Nanobody variants modelled against HutD from Roseobacteraceae

The target is HutD from Roseobacteraceae, and the sequence used may cover only one domain of the protein. The site consists of several strands and their adjoining loops, where hydrophobic side chains lie among glycines and acidic residues.

Target sequence: MSTPIRVVRTDDWTEMPWLNGGGTTSEIAAHKEGDAWLWRLSTAIVAQDGPYSQFPGLTRISTVIAGAGTDVADKSGGDWQRITPFAPIRLEGHRQVQGRLVDGPIRFLNLFFDPTRLFASVAVTQLDGDRMTDPHETMVFCVEGQCDIGTSPGVGVKAMDLACCVPASQRLSGRASLVLISLNWIR

Starting nanobody (VHH) sequence: EVQLVESGGGLVQPGGSLRLSCAASGFSVMFHYMSWVRQAPGKGLEWIGRINGLGETKYNPSLESLVTISRDNSKNTLYLQMNSLRAEDTATYYCARYGGYGSDKDSVNGLDVWGQGTTVTVSS

Predicted starting complex, target first:
Amino acid sequence: MSTPIRVVRTDDWTEMPWLNGGGTTSEIAAHKEGDAWLWRLSTAIVAQDGPYSQFPGLTRISTVIAGAGTDVADKSGGDWQRITPFAPIRLEGHRQVQGRLVDGPIRFLNLFFDPTRLFASVAVTQLDGDRMTDPHETMVFCVEGQCDIGTSPGVGVKAMDLACCVPASQRLSGRASLVLISLNWIR
Amino acid sequence: EVQLVESGGGLVQPGGSLRLSCAASGFSVMFHYMSWVRQAPGKGLEWIGRINGLGETKYNPSLESLVTISRDNSKNTLYLQMNSLRAEDTATYYCARYGGYGSDKDSVNGLDVWGQGTTVTVSS
Repeated sequence: MSTPIRVVRTDDWTEMPWLNGGGTTSEIAAHKEGDAWLWRLSTAIVAQDGPYSQFPGLTRISTVIAGAGTDVADKSGGDWQRITPFAPIRLEGHRQVQGRLVDGPIRFLNLFFDPTRLFASVAVTQLDGDRMTDPHETMVFCVEGQCDIGTSPGVGVKAMDLACCVPASQRLSGRASLVLISLNWIR
Repeated sequence: EVQLVESGGGLVQPGGSLRLSCAASGFSVMFHYMSWVRQAPGKGLEWIGRINGLGETKYNPSLESLVTISRDNSKNTLYLQMNSLRAEDTATYYCARYGGYGSDKDSVNGLDVWGQGTTVTVSS
């Protein structure tokens, strides 16, 4: 007996423009205790250079899923690191970070999580055919294409859909660019 | 490796509509600025418009009411829809990709990869 896979479609998103007008953020899914996130998955459109929000107490894993990418650096200065499409980057949420767009606006997929409560990882996979999920890959975000999860019957995700509550060792089938998110809870 | 291939050209009557396709290979259209450009016989290149990696478009003001640029990321394909075609729209139509940092996204001058073109003839 398994928990049903939950699919979040773009019509279910809650969108919030940034106060400075430099972008927008949409929450895709979150898991909270009280007012505190244990984890939060969001997507953001970044339309201009500038500082990123801080999230003290959380770790951030960001993936560019549209646009040419961005350079990032600490606001205090230092070397710029290039963030290319489909290359997840981990940032501690207390850091004061700024971005510099490589070539026009981008879309991030952002996972925030409380590192005292769970360990998370994010991988980008190009699916063409079948693949089994790893045991802790509990969320599947489809960037482009389409993917069926499970069998008899499976659950389908298309571009910009998130599947969460994915049970261990599910079959993924289709042709898609996927962001696979692993959550490992600390006991 | 990097390739752009246009299709969908042909003969069309004045007032008609036509949809051109541009199949891309060797890169993903969702990470680049892309453009449509045309060249009428004996004339220079005319920029039609462009689309960025997020799907946002900008058009040549003189053509804005007649054209729509779109794309299908799952097919890695760019489209040009043209309506209310006139004889003056007879041209070879090119799909092209902009170069990266510093390229001019509002003209033909920033384009670094070109397709072979597809010919549209508007004639009664």

The target's strands contribute residues such as I45, A66, I106 and E144, and its loops contribute G67, A68, P85, F86 and V102 to P105. Numbering is sequential along each chain and follows no antibody scheme. All structures here are computed, and every statement about binding is a prediction drawn from a modelled interface rather than a measurement. Each round makes one or more substitutions in the best nanobody so far, called the incumbent, and compares the variant with it.

1. L54V, in CDR2, gives a predicted gain in binding and becomes the incumbent. The leucine lies against target I45, A66, P105 and I106, whereas the shorter valine reaches only P105 and I106. Elsewhere, binder M30 gains contact with target V143, and binder S74 forms a hydrogen bond to the backbone of target G145. The benefit may therefore come from a small shift in how the nanobody sits.

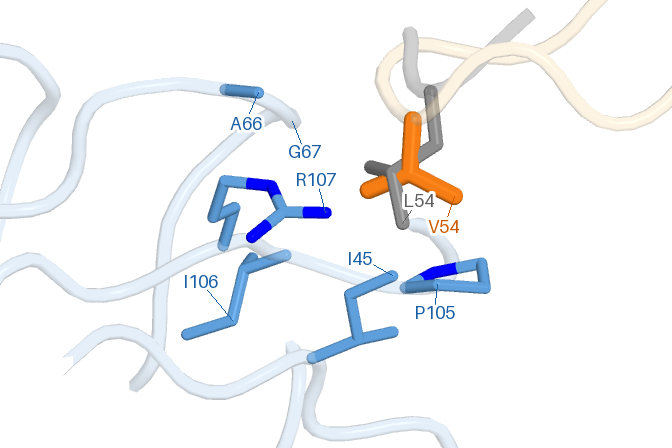
L54V beside target I45, A66, P105 and I106, with the old side chain in gray, the new one in orange and target residues in blue. Each close-up shows one of several predicted models, with close polar atoms joined by dashes; the text goes by what most predictions agree on, which may be fewer bonds.

2. Y101G, in CDR3, leaves predicted binding about the same, and the incumbent stands. The tyrosine only grazes target V102 and D103, and glycine keeps a faint contact with D103. The ring appears to contribute little here.

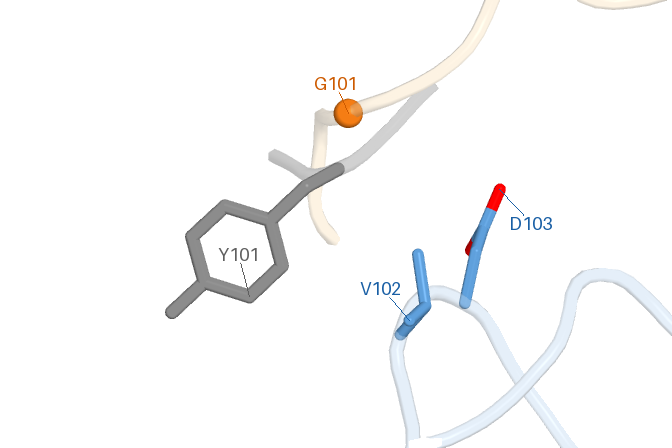
Y101G with target V102 and D103.

3. Y33W, in CDR1, is expected to make a much weaker binder and is set aside. The tyrosine rests against target D103 and G104, but the tryptophan variant cannot be placed reliably on the target. Because G104 has no side chain, the ring lies close to the loop's backbone, where a larger indole may not fit.

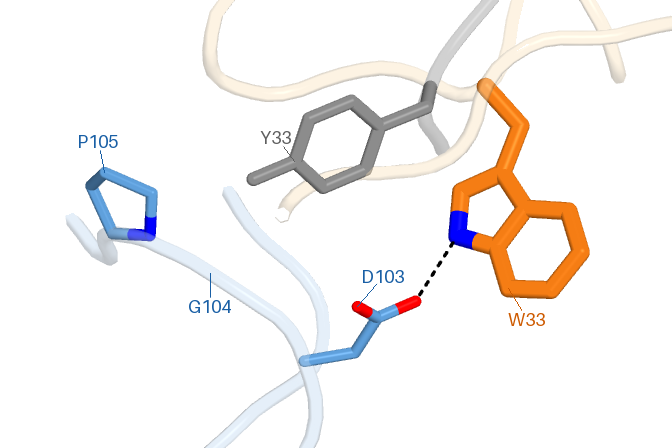
Y33W with target D103, G104 and P105.

4. F31M and Y33R in CDR1, together with G100R in CDR3, produce a large predicted loss, and none is kept. In the incumbent, F31 fills a patch formed by target I65, A66, G67, P85 and F86. Binder Y33 covers target D103 and G104, and binder G100 brushes target D103. The variant has no dependable binding pose, although arginine might seem suited to a nearby aspartate. Lost aromatic packing and added bulk could both matter, and their effects cannot be separated.

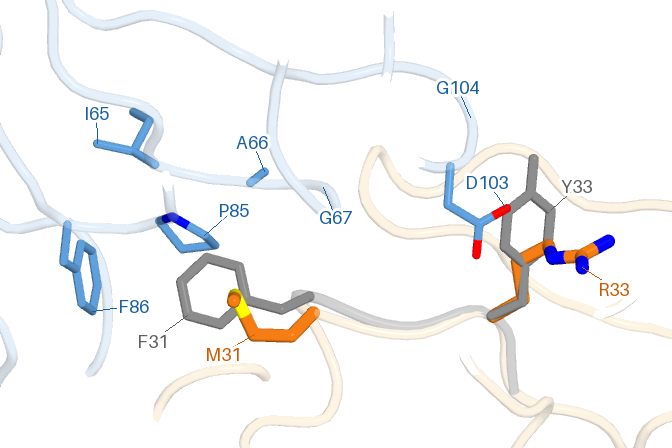
F31M and Y33R, with the variant laid onto the incumbent's pose, near target A66, P85, F86, D103 and G104.

5. F31G is predicted to destabilize the complex, so phenylalanine stays. Its packing against target I65, A66, G67, P85 and F86 gives way to marginal contact with G67 and A68. Binder M30 moves from target V143 and E144 to F86, binder V54 picks up target A66, and the hydrogen bond from binder S74 to target G145 disappears. These adjustments apparently cannot replace a ring on a hydrophobic patch.

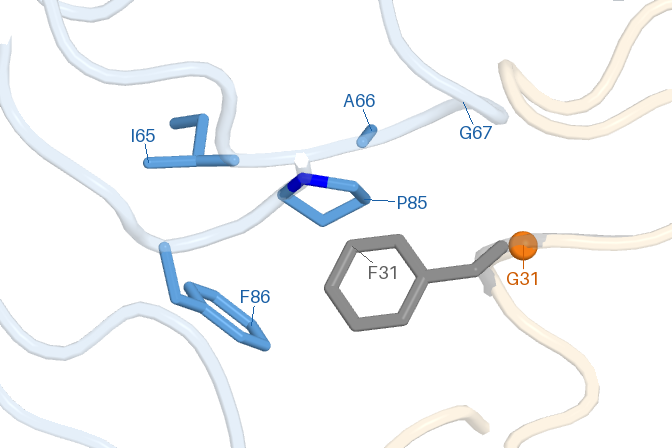
F31G with target I65, A66, G67, P85 and F86.

6. S28R, in CDR1, is expected to yield a stronger binder and is carried forward. Serine scarcely reaches target E144, while the long, positively charged arginine forms a salt bridge with it. Binder M30 loses its contacts with target V143 and E144, and binder S74 loses its hydrogen bond to target G145. The charge pair seems to outweigh those losses.

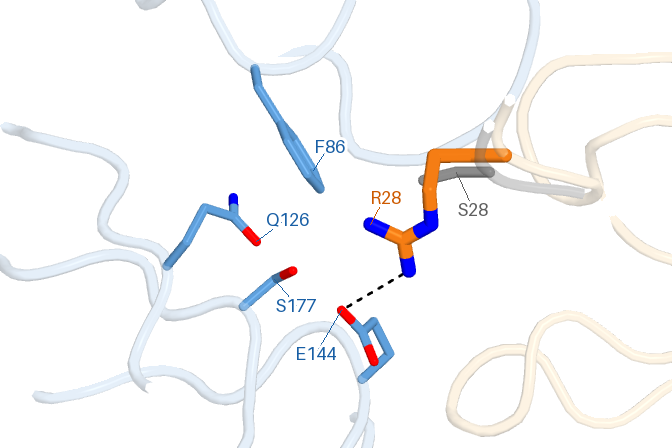
S28R with target F86, Q126, E144 and S177.

7. Y101G, now in the presence of binder R28, again makes no appreciable difference to predicted binding and is not adopted. As before, glancing contact with target V102 and D103 becomes glancing contact with D103 alone, which supports the view that this tyrosine is dispensable.

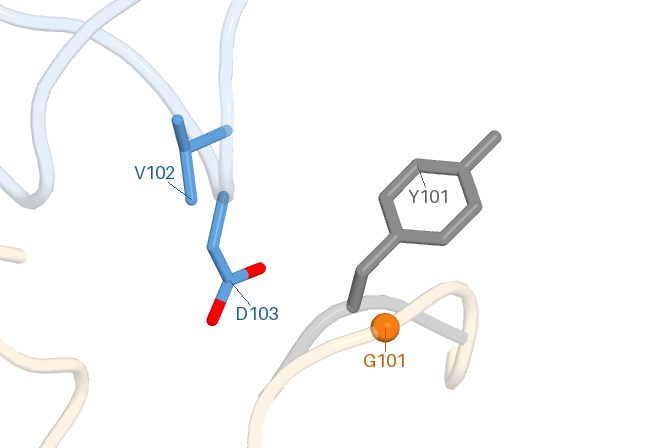
Y101G beside target V102 and D103.

8. G100Y is predicted to destabilize the complex severely, and the incumbent is unchanged. The glycine lies at the edge of contact with target D103, and with tyrosine the nanobody's placement becomes uncertain. In this sequence context, CDR3 may lack the room or flexibility to accept another ring.

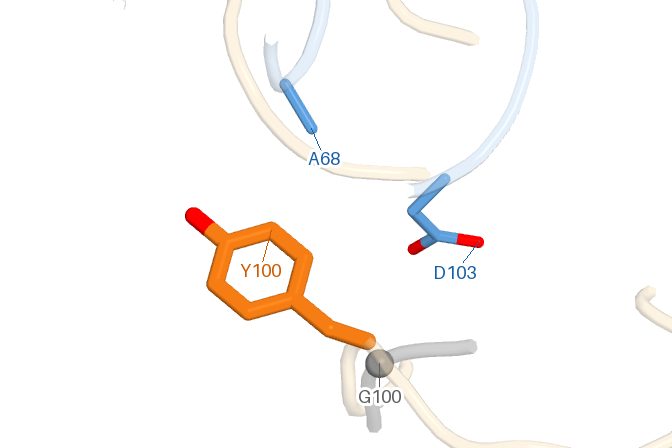
G100Y, with the variant laid onto the incumbent's pose, near target A68 and D103.

9. V54L, G100Y and G102S together bring a large predicted loss and are discarded. Beforehand, binder V54 sits against target P105 and I106, binder G100 skims target D103, and binder G102 in CDR3 has no consistent partner. No trustworthy pose emerges for the variant. G100Y alone suffices for such a loss in round 8, so little can be concluded about the other two substitutions, except that they do not rescue it.

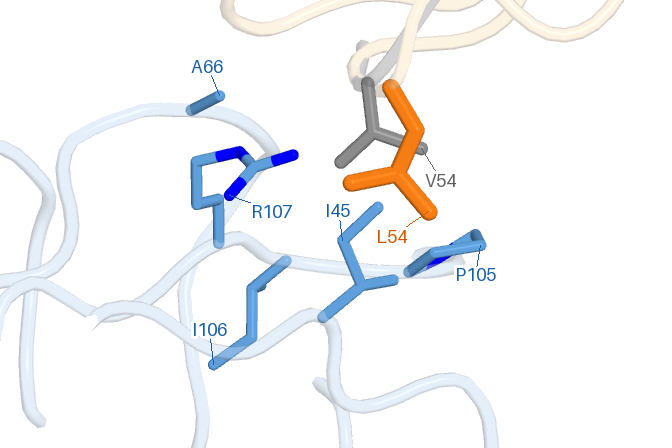
V54L, with the variant laid onto the incumbent's pose, near target I45, A66, P105 and I106.

10. With Y101W, the nanobody is expected to be a far weaker binder, and the substitution is dropped. Tyrosine lightly touches target V102 and D103, whereas tryptophan settles against V102 alone. These contacts do not explain so large a loss, though the bulkier ring might disturb the shape of CDR3.

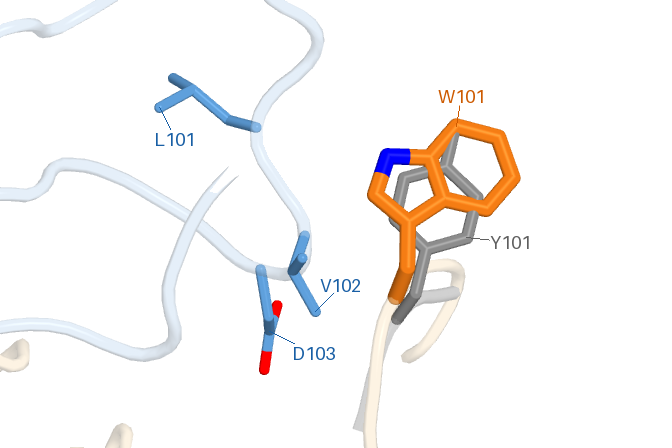
Y101W with target L101, V102 and D103.

11. G53Q, in CDR2, causes a large predicted loss and is not retained. Glycine makes only slight contact with target A66 and G67, and the glutamine variant finds no well-defined position on the target. A residue with little contact can still matter: this glycine may allow a close approach, or a backbone turn that glutamine disfavors.

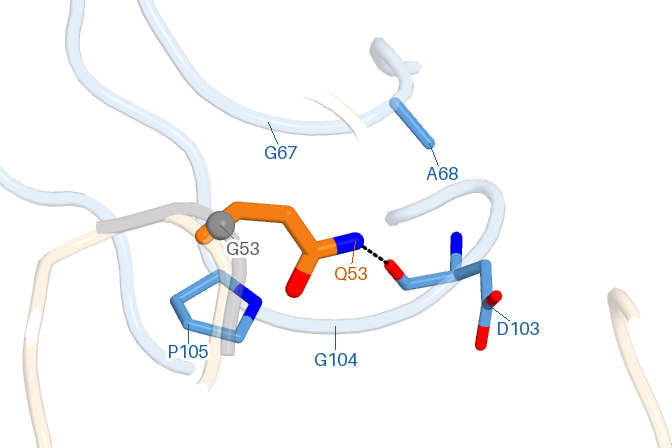
G53Q with target G67, A68, D103, G104 and P105.

12. F31W is expected to give a weaker binder, leaving the incumbent in place. Phenylalanine contacts target A66, G67, P85 and F86, while tryptophan keeps only P85 and F86. Taken with round 5, this suggests that the patch rewards a ring but accommodates phenyl better than indole.

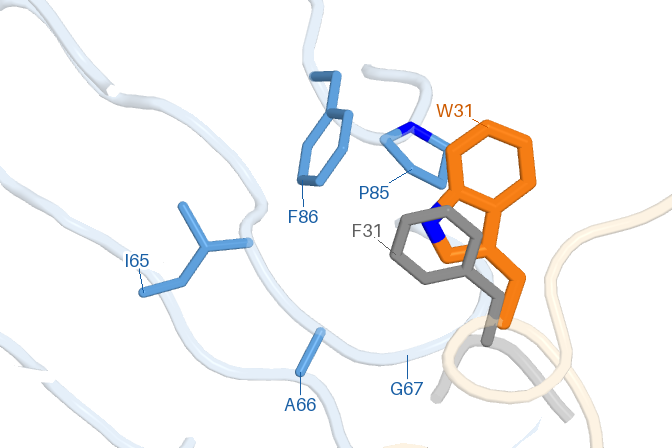
F31W with target I65, A66, G67, P85 and F86.

13. V54L, combined with G99K and Y101G in CDR3, is predicted to stabilize the complex, and all three enter the incumbent. Leucine adds target I45 and A66 to the valine's contacts with P105 and I106. Binder K99, like the glycine it replaces, only grazes target D103 and forms no salt bridge. Binder G101 trades the tyrosine's faint contacts for a backbone hydrogen bond to target D103, and binder S74 gains a backbone hydrogen bond to target E144. No single substitution can be credited. Valine is preferred in round 1 and Y101G alone is neutral, so the gain may reflect the lysine or the combination.

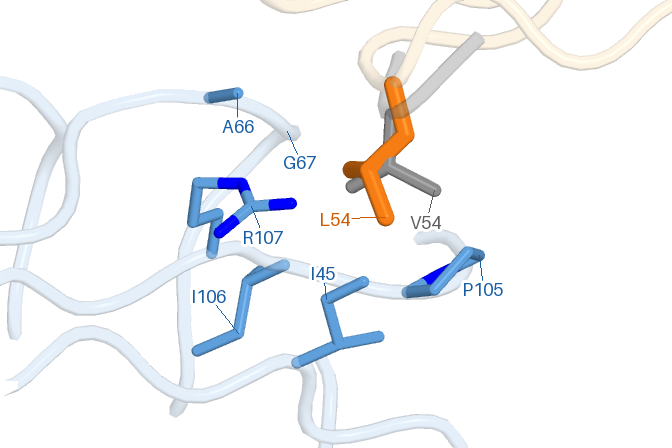
V54L with target I45, A66, G67, P105, I106 and R107.

14. G100Y now yields a predicted gain and is kept. Where glycine hardly meets target D103, tyrosine lies across A68, V102 and D103. Binder F31 gives up its contact with target G67, and binder S74 its hydrogen bond to target E144. The reversal from round 8 shows a dependence on the substitutions of round 13. Since L54 does not rescue the variant in round 9, the CDR3 changes are the likelier cause, and removing the ring at binder position 101 may free space for one at 100.

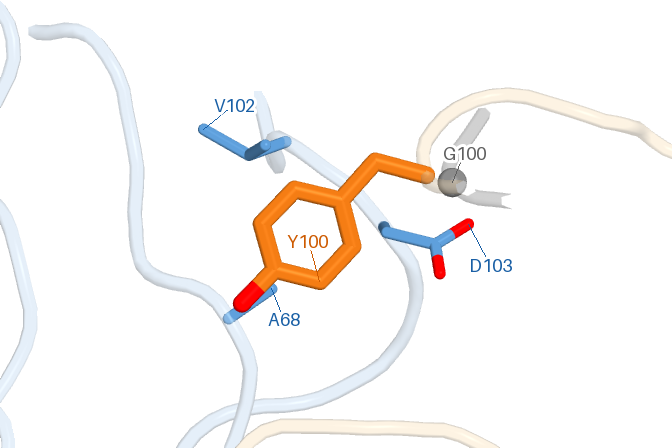
G100Y with target A68, V102 and D103.

15. G102I is predicted to destabilize the complex greatly and is rejected. Glycine just brushes target D103, and isoleucine makes no lasting contact with the target. So small a change in contacts does not account for the result, but a β-branched residue may restrict the conformation that CDR3 needs.

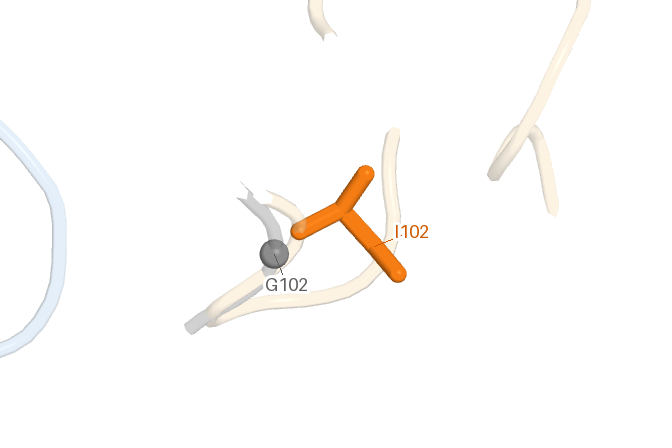
G102I, with no target residue near enough to be drawn.

The best design overall is the incumbent from round 14, which has a confidently modelled interface and is expected to be a far stronger binder than the starting nanobody. It carries S28R, G99K, G100Y and Y101G, with position 54 back at its original leucine.

Final nanobody sequence: EVQLVESGGGLVQPGGSLRLSCAASGFRVMFHYMSWVRQAPGKGLEWIGRINGLGETKYNPSLESLVTISRDNSKNTLYLQMNSLRAEDTATYYCARYKYGGSDKDSVNGLDVWGQGTTVTVSS

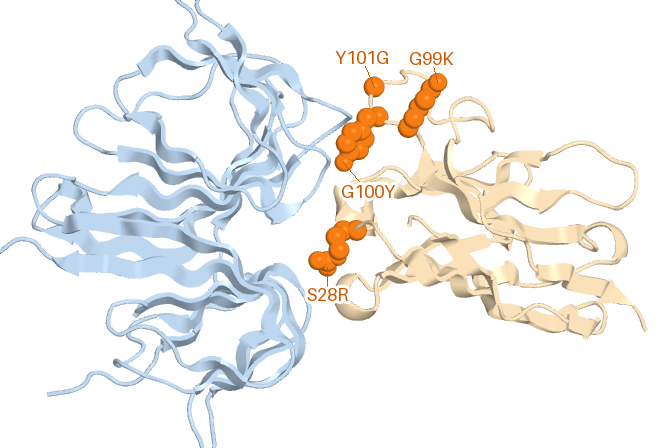
The whole final complex, with the target in pale blue, the nanobody in pale orange and the side chains that differ from the start as orange spheres.

The predictions favor a binder that covers the hydrophobic parts of this site and pairs positive charges with its acidic residues, as binder R28 does with target E144 and binder K105 with target D103. In CDR1, M30 rests on target A66 and makes a backbone-to-backbone hydrogen bond with target G67. Phenylalanine is favored at binder position 31, against target P85 and F86, and tyrosine at 33, against target D103 and G104. Binder position 54 suits an aliphatic side chain on target P105 and I106, either valine or leucine according to context. In CDR3, Y100 is favored over target A68, V102 and D103 when accompanied by binder L54, K99 and G101, the last of which bonds to target D103 through its backbone.

The predictions disfavor tryptophan at binder positions 31, 33 and 101, removal of the ring at 31, and tyrosine at 100 while G99 and Y101 remain. They also favor keeping glycine at binder positions 53 and 102, where every variant tried with a larger residue shows a large predicted loss.